How does a nanobody grip a surface where greasy side chains lie right beside charged ones? That is the problem posed by this site on an OmpR/PhoB-type domain-containing protein from Vibrionales. Its helices offer leucine, valine and cysteine for burial, but mixed among them are acidic groups that give up their water reluctantly unless offered a polar partner. Every structure and binding outcome here is a computed prediction, and none has been measured.

Target sequence: MNHTIDFSGLLIDTNSRTITNQQGNRIALRPQVLSVLCLLVENIGKPITKEHIIDVCWDGELSSPHALANVIYNLRNVFARLRTPHIQILTVTKFGYALSIKEGVLV

Starting nanobody: QLQLVESGGGLVQAGGSMRLSCAASGFTNIIAIGWHRQAPGKQRELVAKIISVLPIYDDSVKGRFTISRDNTKNTVYLQMNSLKVEDTAVYYCAAYQRPYLELDTYWGQGTQVTVSS

The predicted pose of the binder on its target:
Amino acid sequence: MNHTIDFSGLLIDTNSRTITNQQGNRIALRPQVLSVLCLLVENIGKPITKEHIIDVCWDGELSSPHALANVIYNLRNVFARLRTPHIQILTVTKFGYALSIKEGVLV
Amino acid sequence: QLQLVESGGGLVQAGGSMRLSCAASGFTNIIAIGWHRQAPGKQRELVAKIISVLPIYDDSVKGRFTISRDNTKNTVYLQMNSLKVEDTAVYYCAAYQRPYLELDTYWGQGTQVTVSS
């Protein structure tokens, strides 16, 4: 059974609940952060509504009013710590979020 | 013609094991797929689902149930071990598909699981 996702030089391991860059830097992810990340990665470049993210990742019911926004904030910090500026989570105003890979951003 | 077909339910003794299957046909982009259950007089509740390769379990089944997916057969499985009488319910397969900007939830007909003491 496959437990890993490889995207844009990052490795997500769902057994250890970690994300690792090519330099070997590894960050542990809380369960809800990991679930939203996996959903966004499955749909790279395609916006997903806030309502659909909540339905899939919280079974329709947020644990707190700001839970999704806090997860998105955490993921942006994770990508900053991994030094992956080409990977961005875009806010689509009055709609939701999209994970985007920008080829013109190199280190 | 989107279709989810569950199989594998039946009668089992407490402490026993059972494997459910859900065959998905006609789906082009499943973003999440899994299992819910509904016991008599209770609300339908999540059992387990897969988002990409990430399994998510309700606390009541962690360590006893294992969800898996075979993308080549477009099938999701639920291995249920150490079954308890409290696991008795109708088990429904559910899939979330996203063709574009719309997300629809699809449900199977359900399969009865009965755990006897």
């Amino acid at each position: 059974m496959n437990h890993t996702i490889d995207f844009s030089g990052l490795l997500i391991d769902t057994n250890s609940r970690t994300i690792t860059n090519q330099q070997g830097n590894r960050i542990a992810l809380r369960p809800q952060v990991l679930s939203v990340l996996c959903l966004l990665v499955e749909n790279i470049g395609k916006p997903i509504t806030k309502e659909h993210i909540i339905d899939v990742c919280w079974d329709g019911e947020l644990s707190s009013p700001h839970a999704l926004a806090n997860v998105i904030y955490n993921l942006r910090n994770v990508f900053a710590r991994l030094r992956t500026p080409h990977i961005q989570i875009l806010t689509v105003t009055k709609f939701g979020y999209a994970l985007s890979i920008k080829e013109g951003v190199l280190v | 013609q989107l279709q989810l077909v569950e199989s594998g339910g039946g009668l089992v003794q407490a402490g026993g094991s059972m494997r459910l299957s859900c065959a998905a046909s006609g789906f082009t982009n499943i973003i999440a797929i899994g299992w819910h259950r509904q016991a008599p007089g209770k609300q339908r509740e999540l059992v387990a689902k897969i988002i990409s390769v990430l399994p998510i379990y309700d606390d009541s089944v962690k360590g006893r149930f294992t969800i898996s997916r075979d993308n080549t057969k477009n099938t999701v499985y639920l291995q249920m071990n150490s079954l308890k009488v409290e696991d008795t319910a109708v088990y429904y397969c559910a899939a979330y598909q996203r063709p574009y900007l719309e997300l629809d939830t699809y449900w199977g007909q359900g399969t009865q699981v009965t755990v006897s003491s």

Residues are numbered sequentially along each chain, without an antibody numbering scheme. In the starting model, the binder's CDR2 loop lies across the target helix carrying Cys38 and Leu39, with CDR1 alongside, while CDR3 reaches toward target Pro47, His52 and Asp55. All substitutions are in the binder. Each mutant is built on the current lead and ranked against it, and its substitutions carry forward only if it takes over.

What does L54Y/R98T do to the strength of the complex? Binder Leu54 nestles among target Thr14, Leu34, Ser35 and Cys38, while binder Arg98 hydrogen-bonds to the backbone of target Pro47.

Prediction: It weakens it greatly. No reliable binding arrangement emerges. Tyrosine may crowd the leucine's niche, and threonine is probably too short to replace arginine, but the two effects cannot be separated.

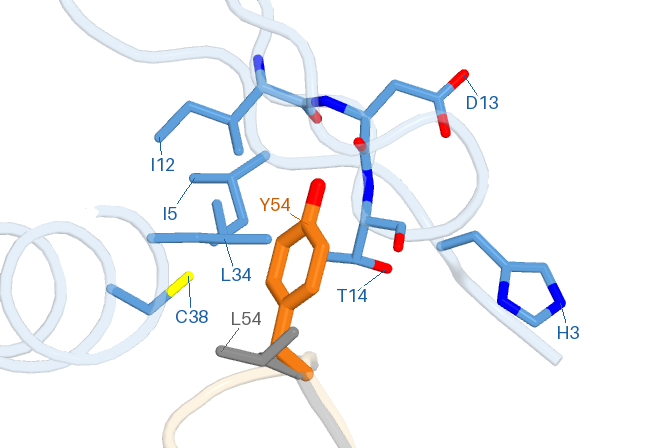
L54Y laid onto the earlier design's pose near target Thr14, Leu34 and Cys38, with the old side chain gray, the new one orange and target residues blue. These views use one predicted model apiece and draw its polar contacts as dashes; the text goes by what most predictions agree on, which may be fewer bonds.

How would I30L/L54K change the interaction? Binder Ile30 only grazes target Glu42, while Leu54 fills its niche beside target Leu34 and Cys38.

Prediction: It would weaken it severely. The nanobody can no longer be placed with confidence. Burying lysine's charge among uncharged neighbors is a plausible cause, though I30L may contribute.

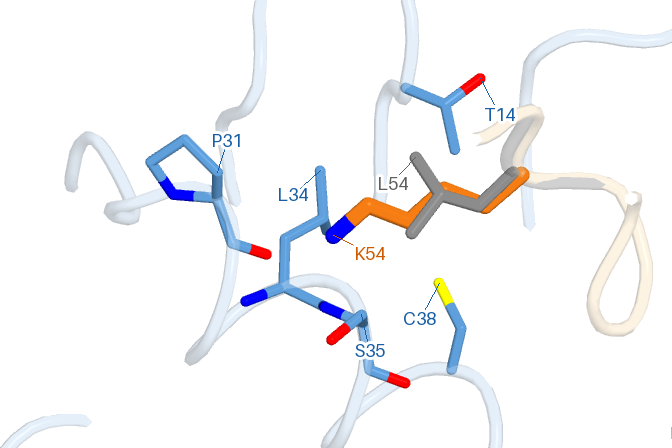
L54K laid onto the earlier design's pose, beside target Thr14, Leu34, Ser35 and Cys38.

Does the nanobody bind better with K49R/I51H? Its Lys49 donates a hydrogen bond to the backbone of target Val56, and its Ile51 rests against target Cys38, Leu39 and Val56.

Prediction: No, much worse. The docking becomes uncertain. Histidine's polar ring is probably a poor match for that hydrophobic patch, and arginine may not reproduce lysine's bonding geometry.

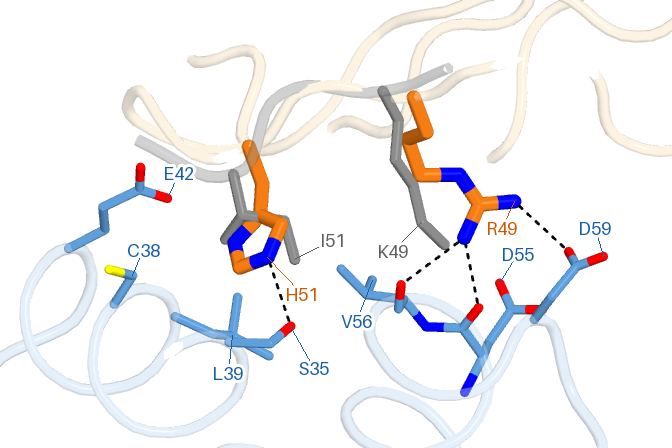
K49R/I51H with target Cys38, Leu39, Val56 and Asp59.

Would you keep E102R or drop it? Binder Glu102, in CDR3, makes only glancing contact with target His52.

Prediction: Either way; expected binding hardly shifts. The arginine finds no lasting partner on the target, which may be why reversing the charge matters so little. The starting design remains the current lead.

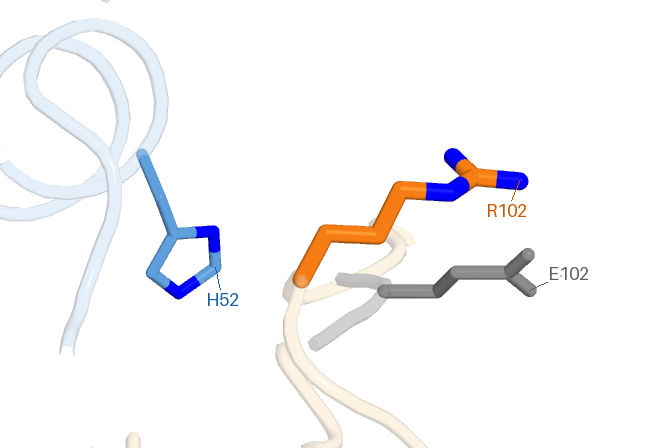
E102R near target His52.

In which direction does L54W shift affinity? It puts the largest aromatic side chain where leucine meets target Thr14, Leu34, Ser35 and Cys38.

Prediction: Downward; modelled affinity drops steeply. There is no dependable complex to inspect, but this time position 54 alone is responsible. Tryptophan is amply hydrophobic, so the niche seems to select for size and shape too.

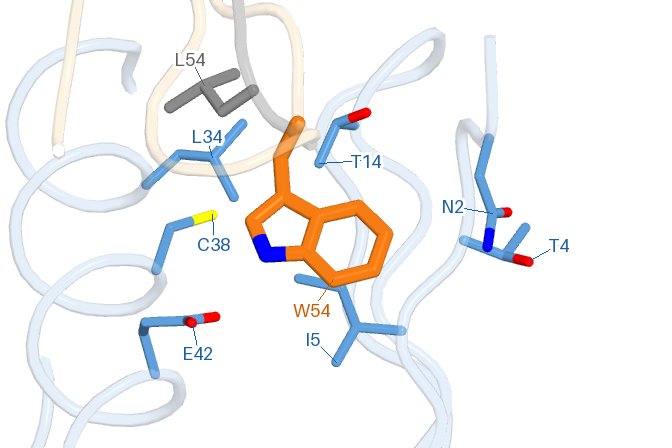
L54W with target Ile5, Thr14, Leu34 and Cys38.

True or false: with L101Y, the nanobody binds less well than the current lead? Its Leu101 sits in CDR3 without any persistent target contact.

Prediction: False; it should bind about as well. Tyrosine does not engage the target either, so its ring apparently has nothing to add. Leu101 stays.

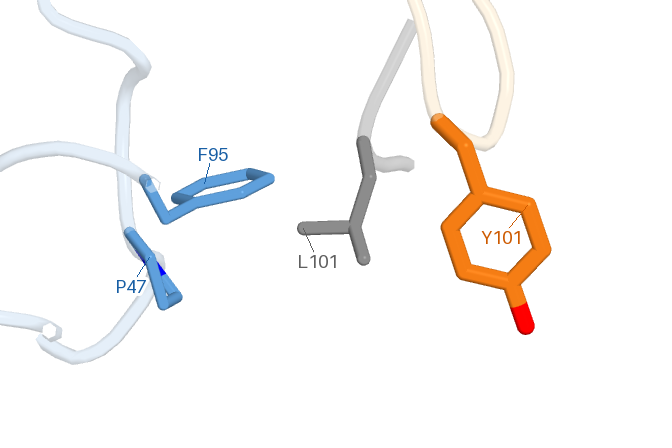
L101Y with target Pro47 and Phe95.

What does Y96V/T105R do to the strength of the complex? In CDR3, Tyr96 leans on target Asp55 and Val56, while binder Thr105 has no regular partner.

Prediction: It strengthens it, and this mutant becomes the current lead. Val96 only brushes target Val56, but Arg105 forms a salt bridge with target Asp55. Giving that carboxylate a positive partner plausibly outweighs the lost aromatic packing, although either substitution could contribute to the gain.

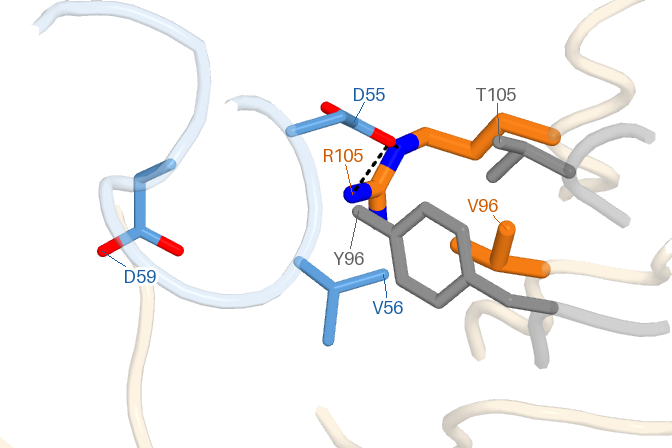
Y96V/T105R with target Asp55, Val56 and Asp59.

How would E102N change the interaction? Glutamate, lightly touching target His52, gives way to a shorter, neutral amide.

Prediction: It would strengthen it, so Asn102 joins the current lead. The contact with His52 remains faint, while binder Arg98 now settles against target Lys46. A small adjustment of CDR3 may be responsible. Losing the negative charge is unlikely to be the whole story, since arginine here brought no gain in the starting design.

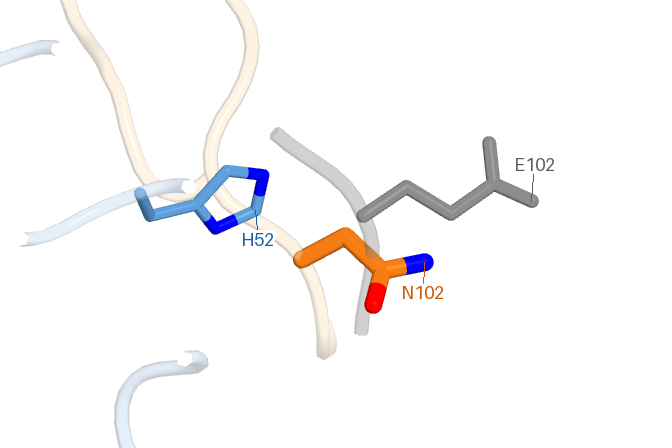
E102N beside target His52, with the old binder laid onto the new pose.

Does the nanobody bind better with I31V/P55E? In the current lead, Ile31 of CDR1 skims target Leu39, Glu42 and Asn43, and Pro55 of CDR2 makes no sustained contact.

Prediction: Yes, better, and both substitutions carry forward. Val31 sits snugly against target Leu39 and Glu42, and Glu55 just reaches target His3. The smaller valine may seat CDR1 more closely, while replacing proline may relax the CDR2 backbone. Neither can claim the credit alone.

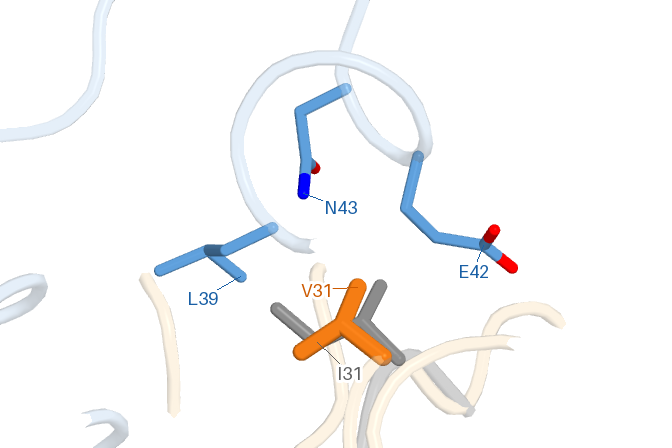
I31V with target Leu39, Glu42 and Asn43.

Would you keep V53Q/L103T or drop it? Binder Val53 lies against target His3 and Ile5, and binder Leu103 against target Ile48 and His52.

Prediction: Drop it; computed binding suffers badly. Gln53 makes only scattered, light contacts around the target's N-terminus and Thr14, and Thr103 meets target Asp55 instead. The whole nanobody shifts, picking up contacts with target Met1 but parting binder Val31 from target Leu39 and binder Ile51 from target Cys38. Making two hydrophobic supports polar probably unseats it.

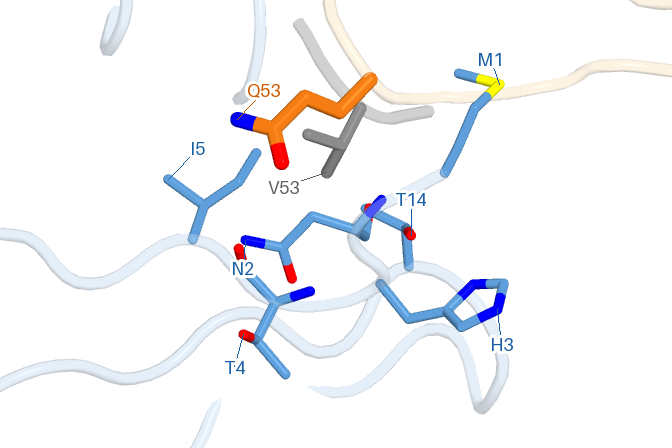
V53Q with target Met1, Asn2, His3, Thr4, Ile5 and Thr14.

Which way does I51V move affinity? It trims one carbon from the side chain that spans target Cys38, Leu39 and Val56.

Prediction: Downward; expected affinity falls sharply. Even this conservative change leaves no trustworthy bound structure. Valine keeps the branching and the hydrophobicity, so the patch seems to need isoleucine's extra reach.

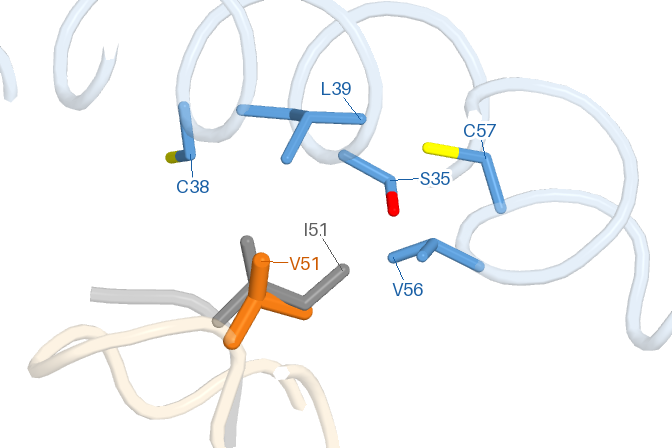
I51V with target Cys38, Leu39 and Val56.

True or false: V53T/L54F binds less well than the current lead? Val53 covers target His3 and Ile5, and its neighbor Leu54 occupies the niche by target Leu34 and Cys38.

Prediction: True, far less well. The model settles on no convincing placement. Threonine puts a hydroxyl where a methyl was, and phenylalanine may share the shape problem suspected for tryptophan. Either could be enough.

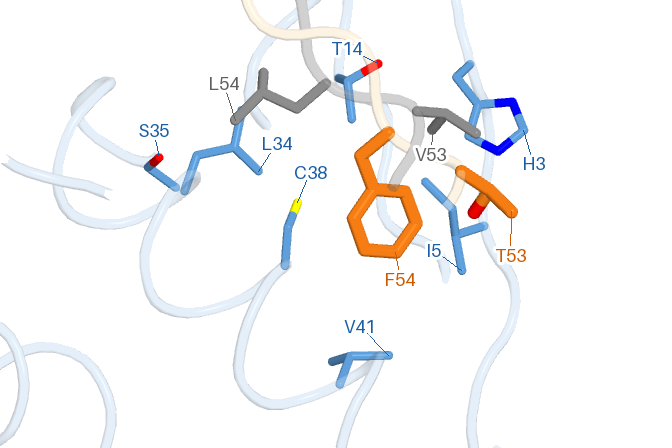
V53T/L54F with target His3, Ile5, Thr14, Leu34 and Cys38.

What does R105V do to the strength of the complex? Binder Arg105 meets target Asp55 through both a salt bridge and a hydrogen bond to its backbone.

Prediction: It weakens it greatly. Val105 has no stable contact with the target, and binder Val96 loses its packing against target Val56. This single substitution shows how much the current lead depends on the arginine, probably because it fastens this end of CDR3 to the helix.

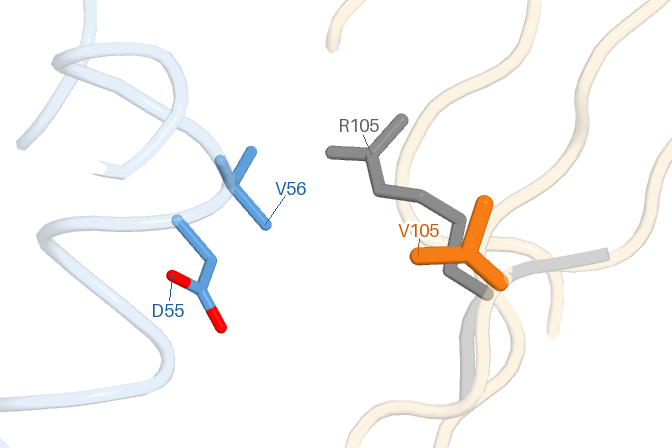
R105V with target Asp55 and Val56.

How would V31A change the interaction? It leaves only a methyl group where valine rests on target Leu39 and Glu42.

Prediction: It would weaken it drastically. The bound position becomes doubtful. Alanine is probably too small to bridge the gap, so whatever valine may offer over isoleucine, further shrinking does not extend it.

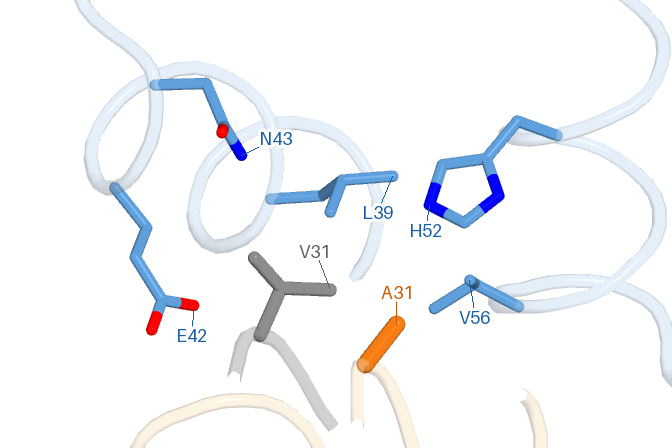
V31A with target Leu39, Glu42, Asn43 and Val56.

Does the nanobody bind better with S52A/E55P? Its Ser52 hydrogen-bonds to target Glu42, and its Glu55, which would revert to proline, grazes target His3.

Prediction: No, worse. Ala52 makes only faint contact with target Ile5, Cys38 and Glu42, and Pro55 has no consistent partner. Taking a hydroxyl away from the target's carboxylate is a likely cost, though the returning proline may share the blame.

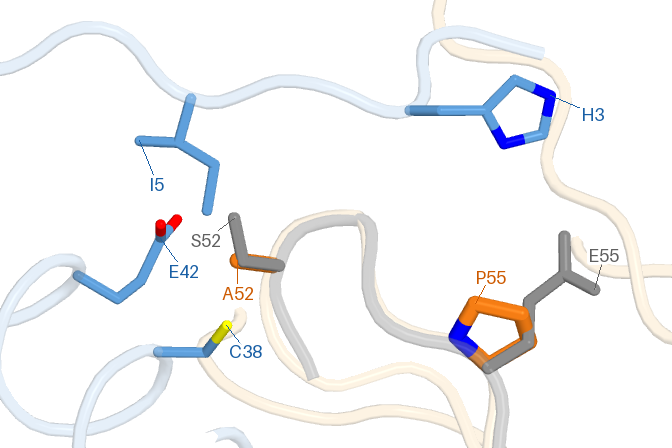
S52A/E55P with target His3, Ile5, Cys38 and Glu42.

Would you keep E55P/N102D or drop it? Both binder positions are peripheral, with Glu55 brushing target His3 and Asn102 brushing target His52.

Prediction: Drop it; modelled binding suffers. Pro55 loses the light touch and Asp102 keeps its own, so the contacts explain little. Proline at 55 is common to this mutant and the previous one, but a negative charge at 102 might also be unwelcome near an acidic stretch of the target.

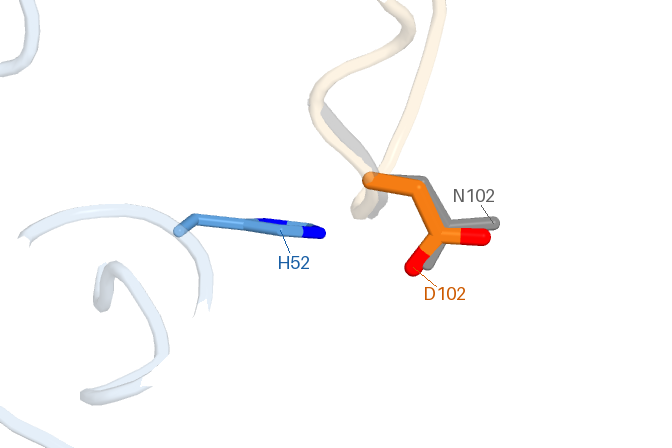
N102D beside target His52.

In which direction does I51M/E55Y shift affinity? Binder Ile51 presses on target Cys38, Leu39 and Val56, while binder Glu55 sits at the rim by target His3.

Prediction: Downward, and by a wide margin. No credible complex remains. Methionine is hydrophobic but flexible and unbranched, and may fill the space poorly. That would fit the other results at position 51, although the bulky tyrosine cannot be cleared.

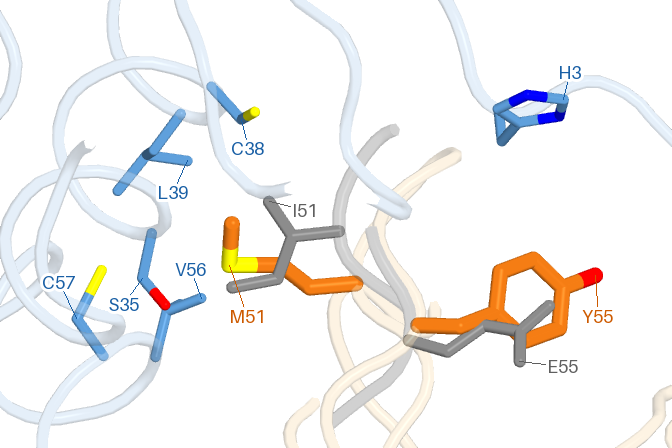
I51M/E55Y with target His3, Cys38, Leu39 and Val56.

True or false: S52T/R105K binds less well than the current lead? Ser52 offers its hydroxyl to target Glu42, and Arg105 holds both the side chain and the backbone of target Asp55.

Prediction: True, much less well. Thr52 keeps the bond to Glu42, adds one to the backbone of target Cys38 and touches target Ile5. Lys105 keeps the salt bridge but loses the backbone bond. Arginine's ability to make both may matter, or threonine's methyl may strain CDR2, but the contacts do not readily explain so large a loss.

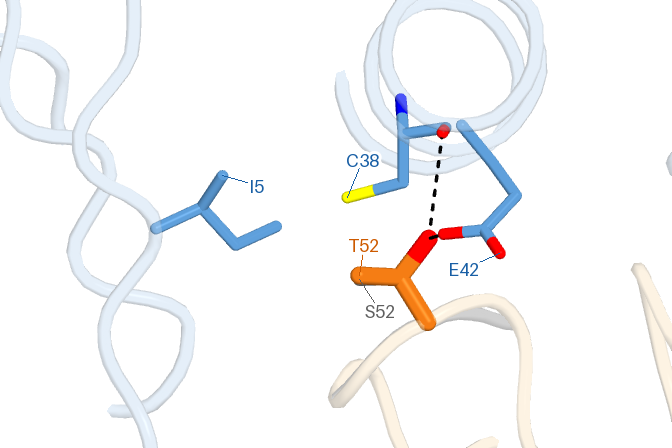
S52T with target Ile5, Cys38 and Glu42.

What does S52Y/R105S do to the strength of the complex? The small partner of target Glu42 becomes a large aromatic, and the long partner of target Asp55 becomes short and neutral.

Prediction: It weakens it severely. The nanobody has no well-defined place on the target. Tyrosine probably cannot fit where serine did, and serine at 105 cannot form a salt bridge.

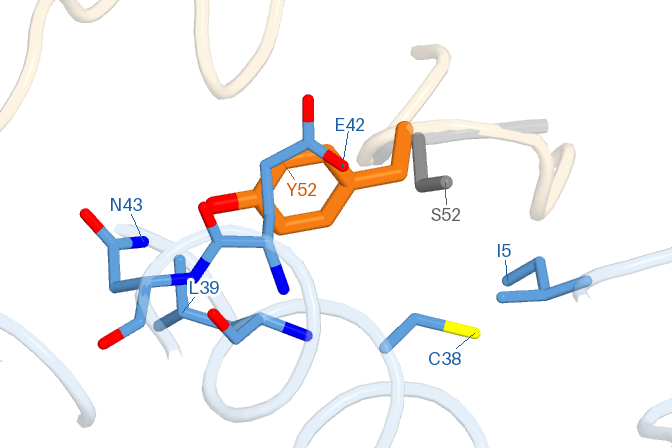
S52Y laid onto the earlier design's pose, near target Ile5, Cys38, Leu39 and Glu42.

The top-ranked design in the series is therefore I31V/P55E/Y96V/E102N/T105R. It is predicted to bind far better than the start, with moderate confidence in the modelled interface.

Final sequence: QLQLVESGGGLVQAGGSMRLSCAASGFTNIVAIGWHRQAPGKQRELVAKIISVLEIYDDSVKGRFTISRDNTKNTVYLQMNSLKVEDTAVYYCAAVQRPYLNLDRYWGQGTQVTVSS

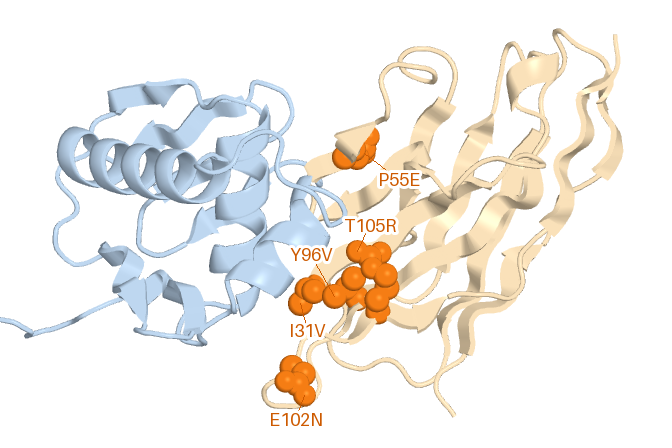
The whole final complex, with the target pale blue, the binder pale orange and side chains that differ from the start as orange spheres.

So what does this target want? The predictions favor a closely fitted aliphatic core in the binder's CDR2: Ile51 on target Cys38, Leu39 and Val56, and Leu54 among target Thr14, Leu34, Ser35 and Cys38. Around it they favor modest hydrophobic supports, with binder Val31 on target Leu39 and Glu42, Val53 on target His3 and Ile5, Val96 on target Val56, and Leu103 on target Ile48 and His52.

They also favor a partner for each acid at the site. The clearest case is binder Arg105, which holds target Asp55 by side chain and backbone. Binder Ser52 supplies a small hydroxyl to target Glu42, and binder Lys49 pairs with target Asp59 while bonding to the backbone of target Val56. Binder Arg98 adds a backbone bond at target Pro47, though these last three were only changed alongside other positions.

The room for variation appears to lie at the binder's edge, where 101 tolerates tyrosine and 102 does best with asparagine among the residues tried. The predictions argue against bulky rings or charge at 54, shortening or reshaping 51, cutting 31 down to alanine and giving up arginine at 105. More tentatively, they also discourage polar replacements at 53 and 103, and proline at 55.